Nanobody design against an EthD family reductase

The site on this EthD family reductase from Acidobacteriota poses a mixed chemical problem. It is largely helical, and its small alanines and bulkier hydrophobic residues lie among lysines, aspartates and amides. A binder has to cover the nonpolar surface without burying polar groups that then have no partner.

Target sequence: MKSQEEHGMQRVTVLYPNAADTKFDFDYYLAKHVPWVAGLVGQKIEVRRGIASVSGSRAAFICVATIFIESAEQFKAVFAEHGAKILADIPNYTNSQPFVQIDEVLQG

Starting nanobody: QVQLVESGGGVVQPGRSLRLSCAASGSTFYIFSMGWYRQAPGKQRELVASILPLIDDPNYADSVKGRFTISRDNSKNTMYLQMNSLKPEDTAVYYCYAIQVGLDRSGNLLEYDYWGQGTQVTVSS

A model of the two together, with the target as the first chain:
């Protein structure tokens, strides 16, 4: 057998830095932005709110989102078509510029 | 208001390299669709290379594929064009170009385009 199924083990991780002046409208994000993007990618999006650092100080990221994707290629194709609008919506819920990376799950 | 400032143009001999830079103002640089256009004397302005926001997927005119590389550095709000193996036909004014998409909470879409003032590239023996 020369081929493997390799989908569903990759994630897009979206990390919103939490500076002193960071604002984040979770109500809009969860009610509008996330369902819209989830519909476009056809995949689950997990959202976590940063509570604190382990030391008890402010969390480094105010929000972390994980998009469950089948492949980087599938995500890039969706983003090539819709990405300008997806990115344009960010100011509607935050002044934080996210870091976005593609991960491979090595241990679940 | 977004401003685009090009730099790195100059006069070089055929076969040499140049790197163009386009510095953009503002904190929303990462959402721009950006690219380079060029206009040679007596010709219409043509797309040279473009790069999609976030995924940074590039697109190139056939005449420059394999010789030019577009890239961006969101931490510096700067886009680059590495031009290798330059030919006399690459002689032109090179313009930085950007599209900013705005979307309000009601879903109304606005698009703004911005042009730099251009930087001259001359390839001559």
């Amino acid at each position: 057998m020369k081929s493997q199924e390799e989908h569903g083990m990759q994630r897009v991780t979206v990390l919103y830095p939490n500076a002193a002046d960071t604002k984040f409208d979770f109500d809009y994000y969860l009610a509008k932005h996330v369902p819209w993007v989830a519909g476009l990618v056809g995949q689950k999006i997990e959202v976590r709110r940063g509570i604190a650092s382990v030391s008890g100080s402010r969390a480094a990221f105010i929000c972390v989102a994980t998009i469950f994707i089948e492949s980087a290629e599938q995500f890039k194709a969706v983003f090539a078509e819709h990405g300008a609008k997806i990115l344009a919506d960010i100011p509607n819920y935050t002044n934080s510029q996210p870091f976005v990376q593609i991960d491979e799950v090595l241990q679940g | 208001q977004v401003q685009l400032v090009e730099s790195g143009g100059g006069v070089v001999q055929p076969g040499r390299s140049l790197r163009l830079s386009c510095a953009a103002s503002g904190s929303t640089f990462y959402i721009f669709s950006m690219g380079w256009y060029r206009q040679a004397p007596g010709k219409q302005r043509e797309l040279v290379a473009s790069i999609l926001p976030l995924i940074d997927d590039p697109n190139y005119a056939d005449s420059v594929k394999g010789r030019f590389t577009i890239s961006r550095d969101n931490s510096k709000n700067t886009m680059y064009l590495q031009m290798n193996s330059l030919k006399p036909e690459d002689t032109a004014v090179y313009y930085c170009y950007a599209i900013q998409v705005g979307l309000d909470r009601s879903g109304n879409l606005l698009e703004y385009d911005y042009w730099g003032q251009g930087t001259q590239v001359t390839v001559s023996s």

All structures and outcomes here are computational: a prediction, not an assay, decides each verdict. Numbering is sequential along each chain and follows no antibody scheme. Every change is made in the binder and compared with the template, the best design so far.

Trial 1. V101S, in CDR3, is predicted to be tolerated, and the template stays. Valine rests against target A84 and A88, while serine only grazes them, so close packing here seems to contribute little.

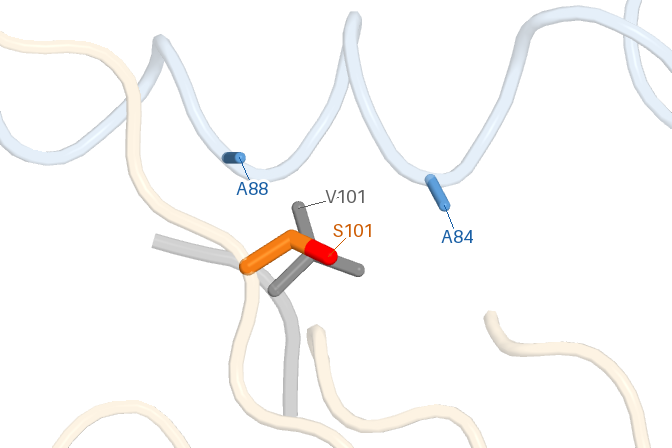
V101S beside target A84 and A88, with the old side chain gray, the new one orange and target residues blue. Each close-up shows one of several predicted models, with close polar atoms joined by dashes; the discussion ignores those that don't recur across predictions.

Trial 2. L54N, in CDR2, ranks far lower. Leucine sits against target F79, L87 and V100, and with asparagine the model cannot place the binder reliably. An amide probably suits this hydrophobic patch poorly, since those side chains offer it no hydrogen bonds.

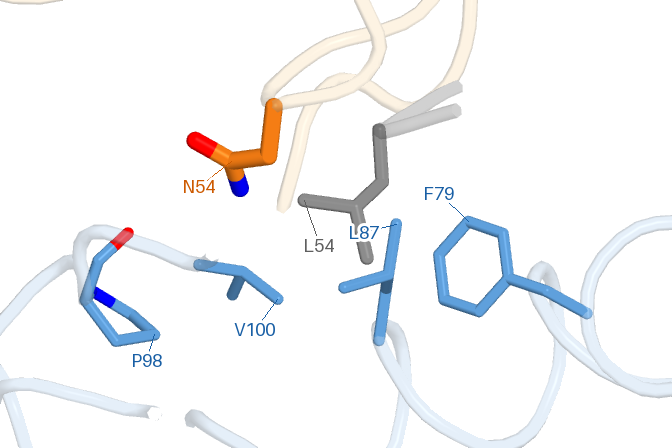
L54N with target F79, L87, P98 and V100.

Trial 3. L103T, in CDR3, is predicted to diminish binding. Leucine contacts target W36, K85, A88 and D89, and its backbone hydrogen-bonds to N92. The variant has no dependable pose; threonine may be too short or too polar for this surface.

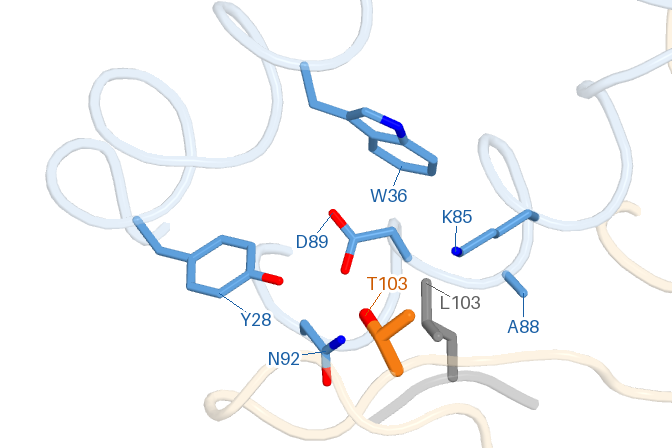
L103T among target Y28, W36, K85, A88, D89 and N92.

Trial 4. With L52T in CDR2, the design is less likely to bind, by the model. Leucine covers target A80, and a shorter side chain may fail to reach that small methyl group, though the variant's placement is too uncertain to tell.

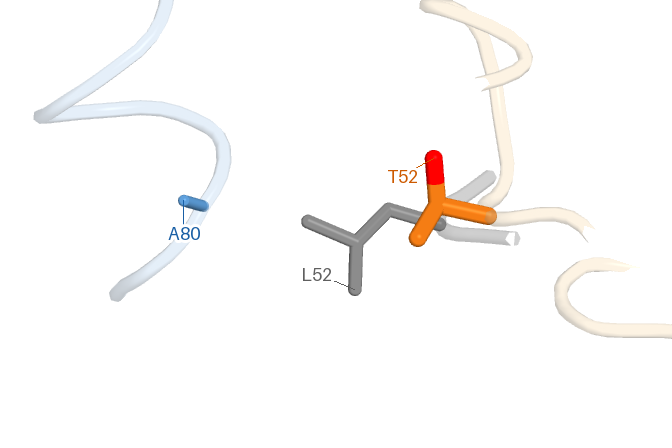
L52T next to target A80.

Trial 5. R105K, in CDR3, is predicted to be severely damaging. Arginine forms a salt bridge with target D25, lies against Y28 and N92, and hydrogen-bonds to the N92 backbone. Lysine keeps the charge but yields no reliable pose, suggesting that arginine's reach and flat, hydrogen-bonding guanidinium group matter.

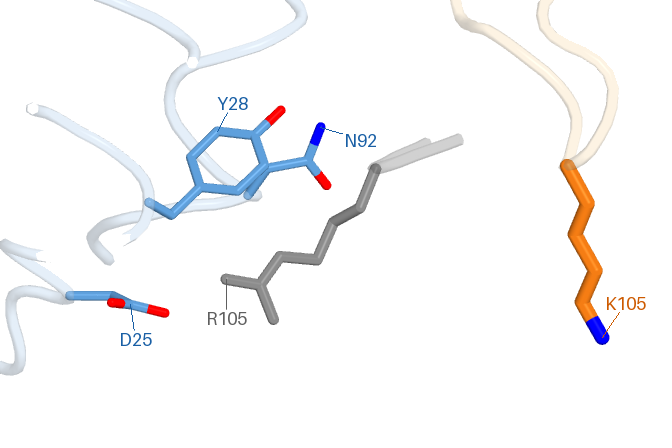
R105K laid onto the earlier design's pose, with target D25, Y28 and N92.

Trial 6. L103I ranks about level with the template and is not kept. Isoleucine gives up target W36 and K85 but retains A88, D89 and the backbone hydrogen bond to N92. Set beside threonine, this suggests that a nonpolar side chain of leucine's size matters more than touching W36.

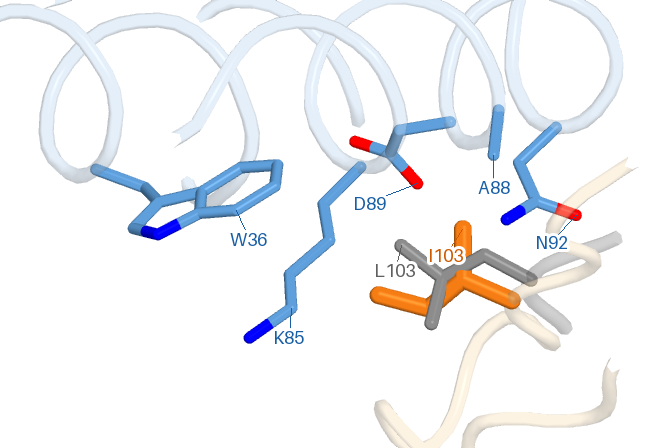
L103I with target W36, K85, A88, D89 and N92.

Trial 7. D56N, in CDR2, is predicted to be advantageous and enters the template. The change removes a negative charge with little alteration in shape. Neither residue touches the target consistently, so the contacts do not explain the gain.

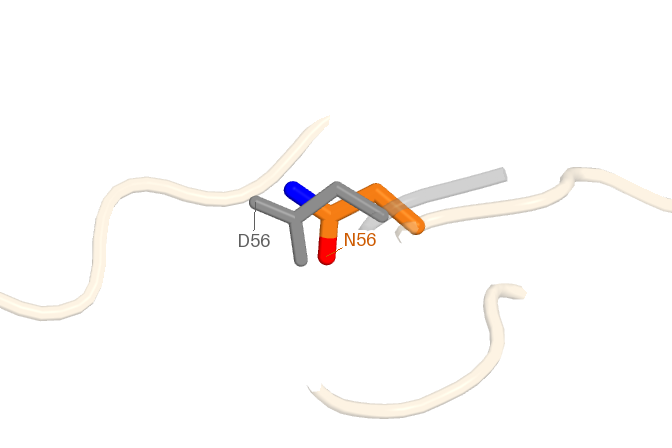
D56N, with no target residue near enough to draw.

Trial 8. L103A and R105P together rank far lower, and the binder's position becomes uncertain. Alanine lacks the bulk that meets target W36, A88 and D89, while proline cannot pair with D25 and constrains the loop. Either change, or both, could be responsible.

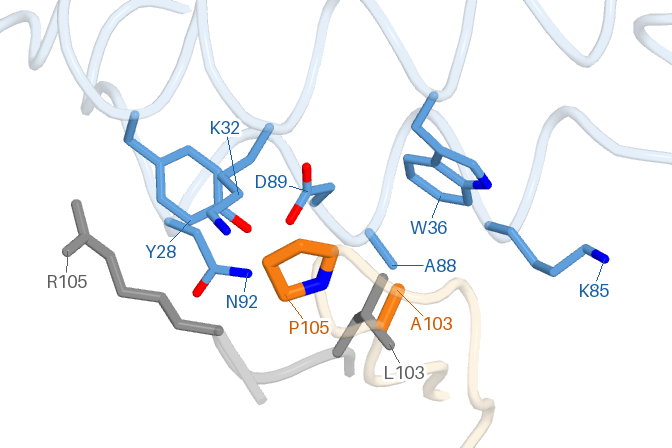
L103A and R105P with target Y28, K32, W36, K85, A88, D89 and N92.

Trial 9. R105K, now on the template carrying N56, is again predicted to diminish binding sharply. Arginine still engages target D25, Y28 and N92, and lysine again gives no trustworthy pose. Positive charge alone appears insufficient.

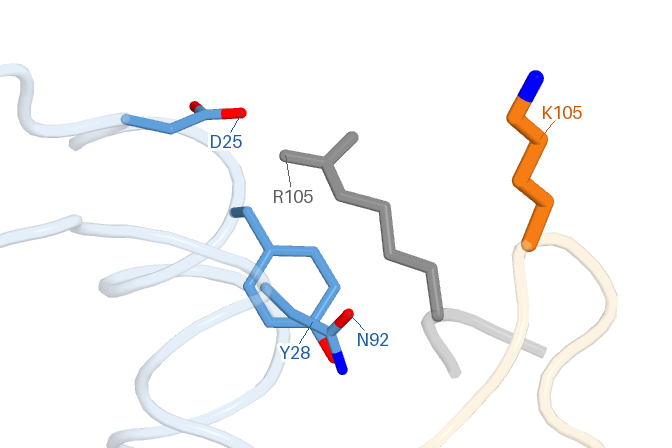
R105K superimposed on the earlier design's pose, beside target D25, Y28 and N92.

Trial 10. Pairing Y30F in CDR1 with L103Y makes the design much less likely to bind, by the model. In the template, Y30 lies against target Q97 and P98, and L103 against W36, A88 and D89. The variant has no settled placement. Tyrosine may crowd position 103, but that cannot be separated from the loss of the Y30 hydroxyl.

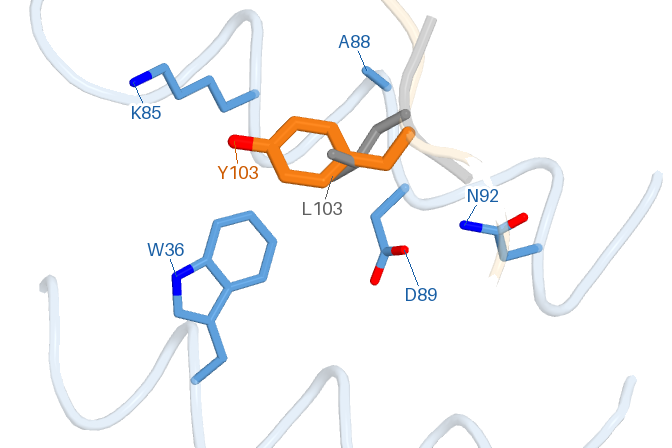
L103Y with target W36, K85, A88, D89 and N92.

Trial 11. L54S ranks lower. Serine keeps target F79 but loses V100, and the binder shifts. Its F29 gains target S96 and Q97, its Y30 trades Q97 and P98 for P91, and its I31 leaves L87. As with asparagine, a polar residue seems a poor substitute on this hydrophobic patch.

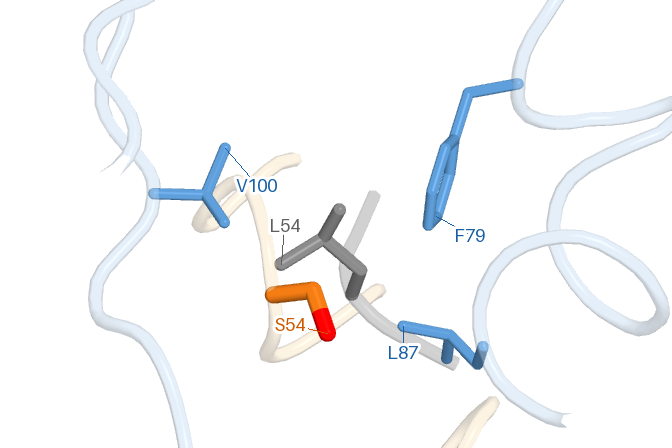
L54S beside target F79, L87 and V100.

Trial 12. I31P in CDR1, combined with L103Y, is predicted to be very damaging. The changes replace side chains touching target L87 and P91 (I31) and W36, A88 and D89 (L103), and no reliable pose emerges. L103Y is shared with trial 10, which makes it suspect, but proline could also distort CDR1.

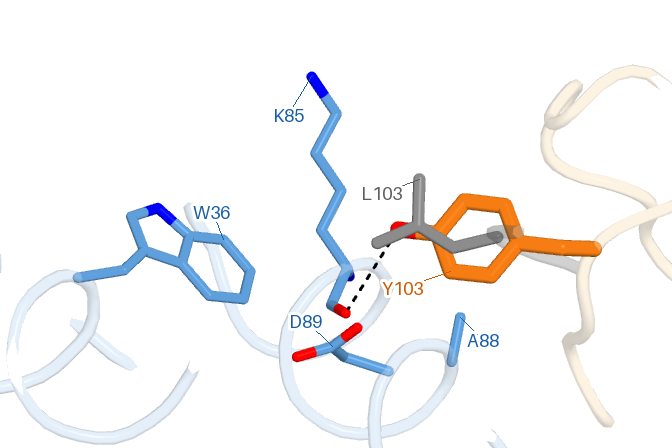
L103Y near target W36, K85, A88 and D89.

Trial 13. D113N, in CDR3, is predicted to diminish binding. Neither residue has a lasting target contact, although binder I31 loses its contact with target P91. The effect may be indirect, and its cause is unclear.

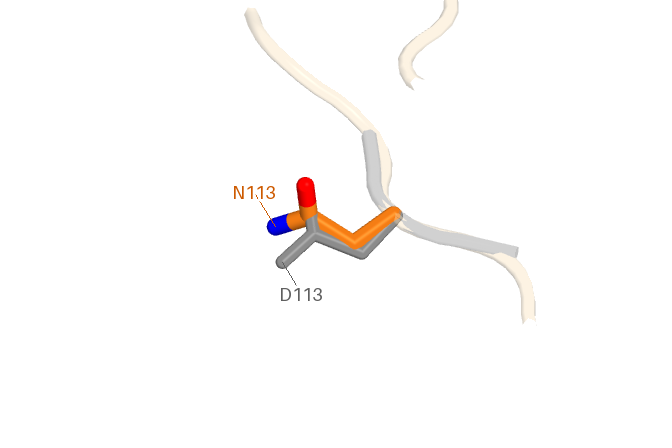
D113N, with the old binder laid onto the new pose and no target residue close enough to draw.

Trial 14. I31V with R105Y ranks far lower, and the model cannot position the binder with confidence. Valine shortens the side chain facing target L87 and P91, and tyrosine cannot form the salt bridge to D25. The lysine trials point toward the loss of arginine, but valine's share is unknown.

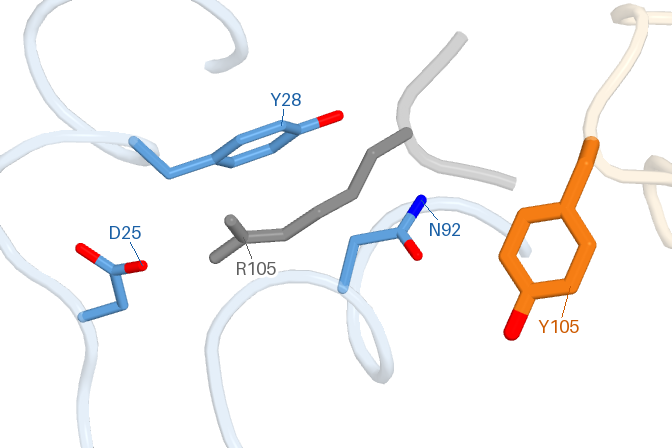
R105Y laid onto the earlier design's pose, with target D25, Y28 and N92.

Trial 15. T28L, in CDR1, is predicted to boost binding and is carried forward. Threonine has no steady partner, whereas leucine reaches target P91, whose nonpolar ring plausibly suits it. Elsewhere, binder V101 gains target A84, binder I31 leaves P91, and binder D104 loses its backbone hydrogen bond to N92, so the benefit may not be purely local.

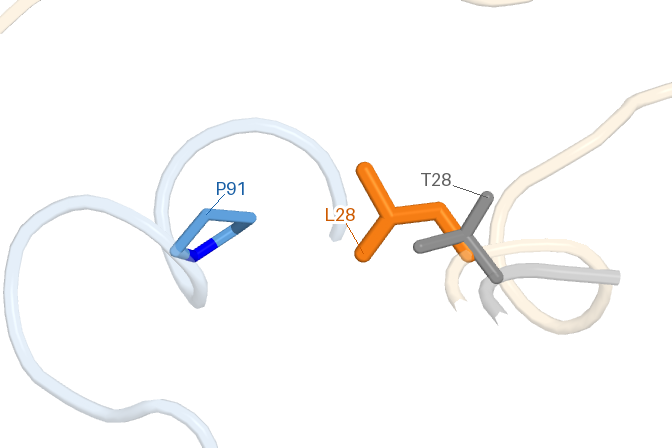
T28L next to target P91.

Trial 16. P53V in CDR2 and G102A in CDR3 together rank higher, and both join the template. Valine loses proline's contact with target L87, and alanine, like glycine, only brushes A88. The binder repositions: its F29 gains target Q97, its Y30 moves from Q97 and P98 to L87 and P91, and its L28 leaves P91. Altered loop flexibility may allow a better fit, but neither change can be credited alone.

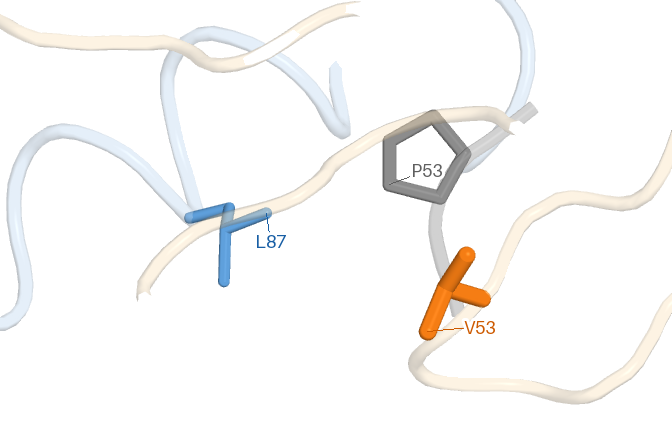
P53V beside target L87.

Trial 17. L109Y, in CDR3, is predicted to be strongly damaging. Leucine touches target A84, and tyrosine extends to K85 and A88 as well. The wider contact does not explain the drop, though the ring may be too bulky against this helix.

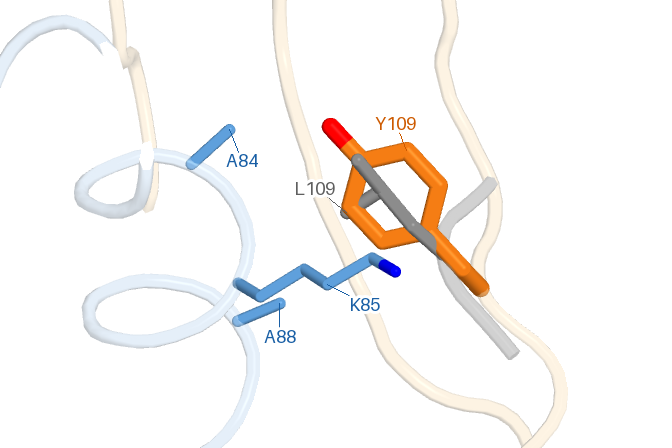
L109Y with target A84, K85 and A88.

Trial 18. D113N, repeated on the current template, is predicted to be tolerated but is not adopted. Again neither residue holds a target contact. The contrast with trial 13 suggests that its effect depends on the rest of the binder.

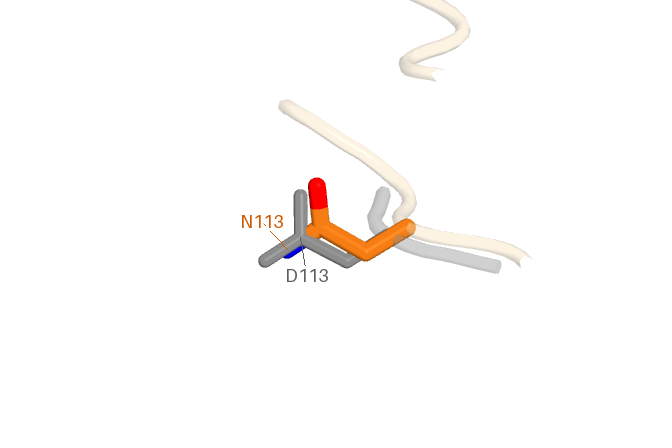
D113N, with no target residue within drawing range.

The best design is that of trial 16, carrying T28L, P53V, D56N and G102A. It ranks far higher than the start, and its interface is predicted with moderate confidence.

Final sequence: QVQLVESGGGVVQPGRSLRLSCAASGSLFYIFSMGWYRQAPGKQRELVASILVLINDPNYADSVKGRFTISRDNSKNTMYLQMNSLKPEDTAVYYCYAIQVALDRSGNLLEYDYWGQGTQVTVSS

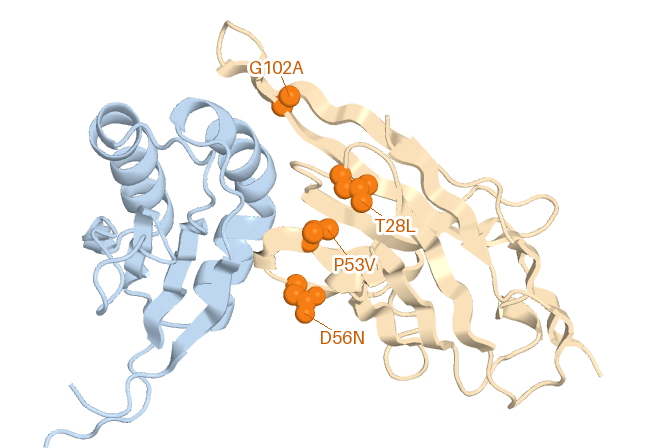
The final complex, with the target pale blue, the binder pale orange and side chains that differ from the start as orange spheres.

Against this target, the predictions favor a mostly hydrophobic face. In the final model, CDR2 residues L52, L54 and I55 gather around target F79, with binder D57 forming a salt bridge to target K76. Binder F29, Y30 and F32 lay aromatic rings against target Q97, the L87/I90/P91 patch and the F79/G83/A84 patch, respectively. CDR3 residues V101, L103 and L109 cover the target helix from A84 to D89.

The favored side chains are leucine at binder positions 52, 54 and 109 and leucine or isoleucine at 103, while 101 accepts serine. The predictions also favor keeping L28, N56 and the V53/A102 pair, though none is a main contact in the final pose. Arginine is strongly preferred to lysine at 105 in the earlier templates, but it is not among the final contacts and is not retested there. The model disfavors small polar residues at 52, 54 and 103, and tyrosine at 109. Alanine or tyrosine at 103, proline or valine at 31, and proline or tyrosine at 105 also call for caution, though they rank poorly only in paired changes and are never tried alone.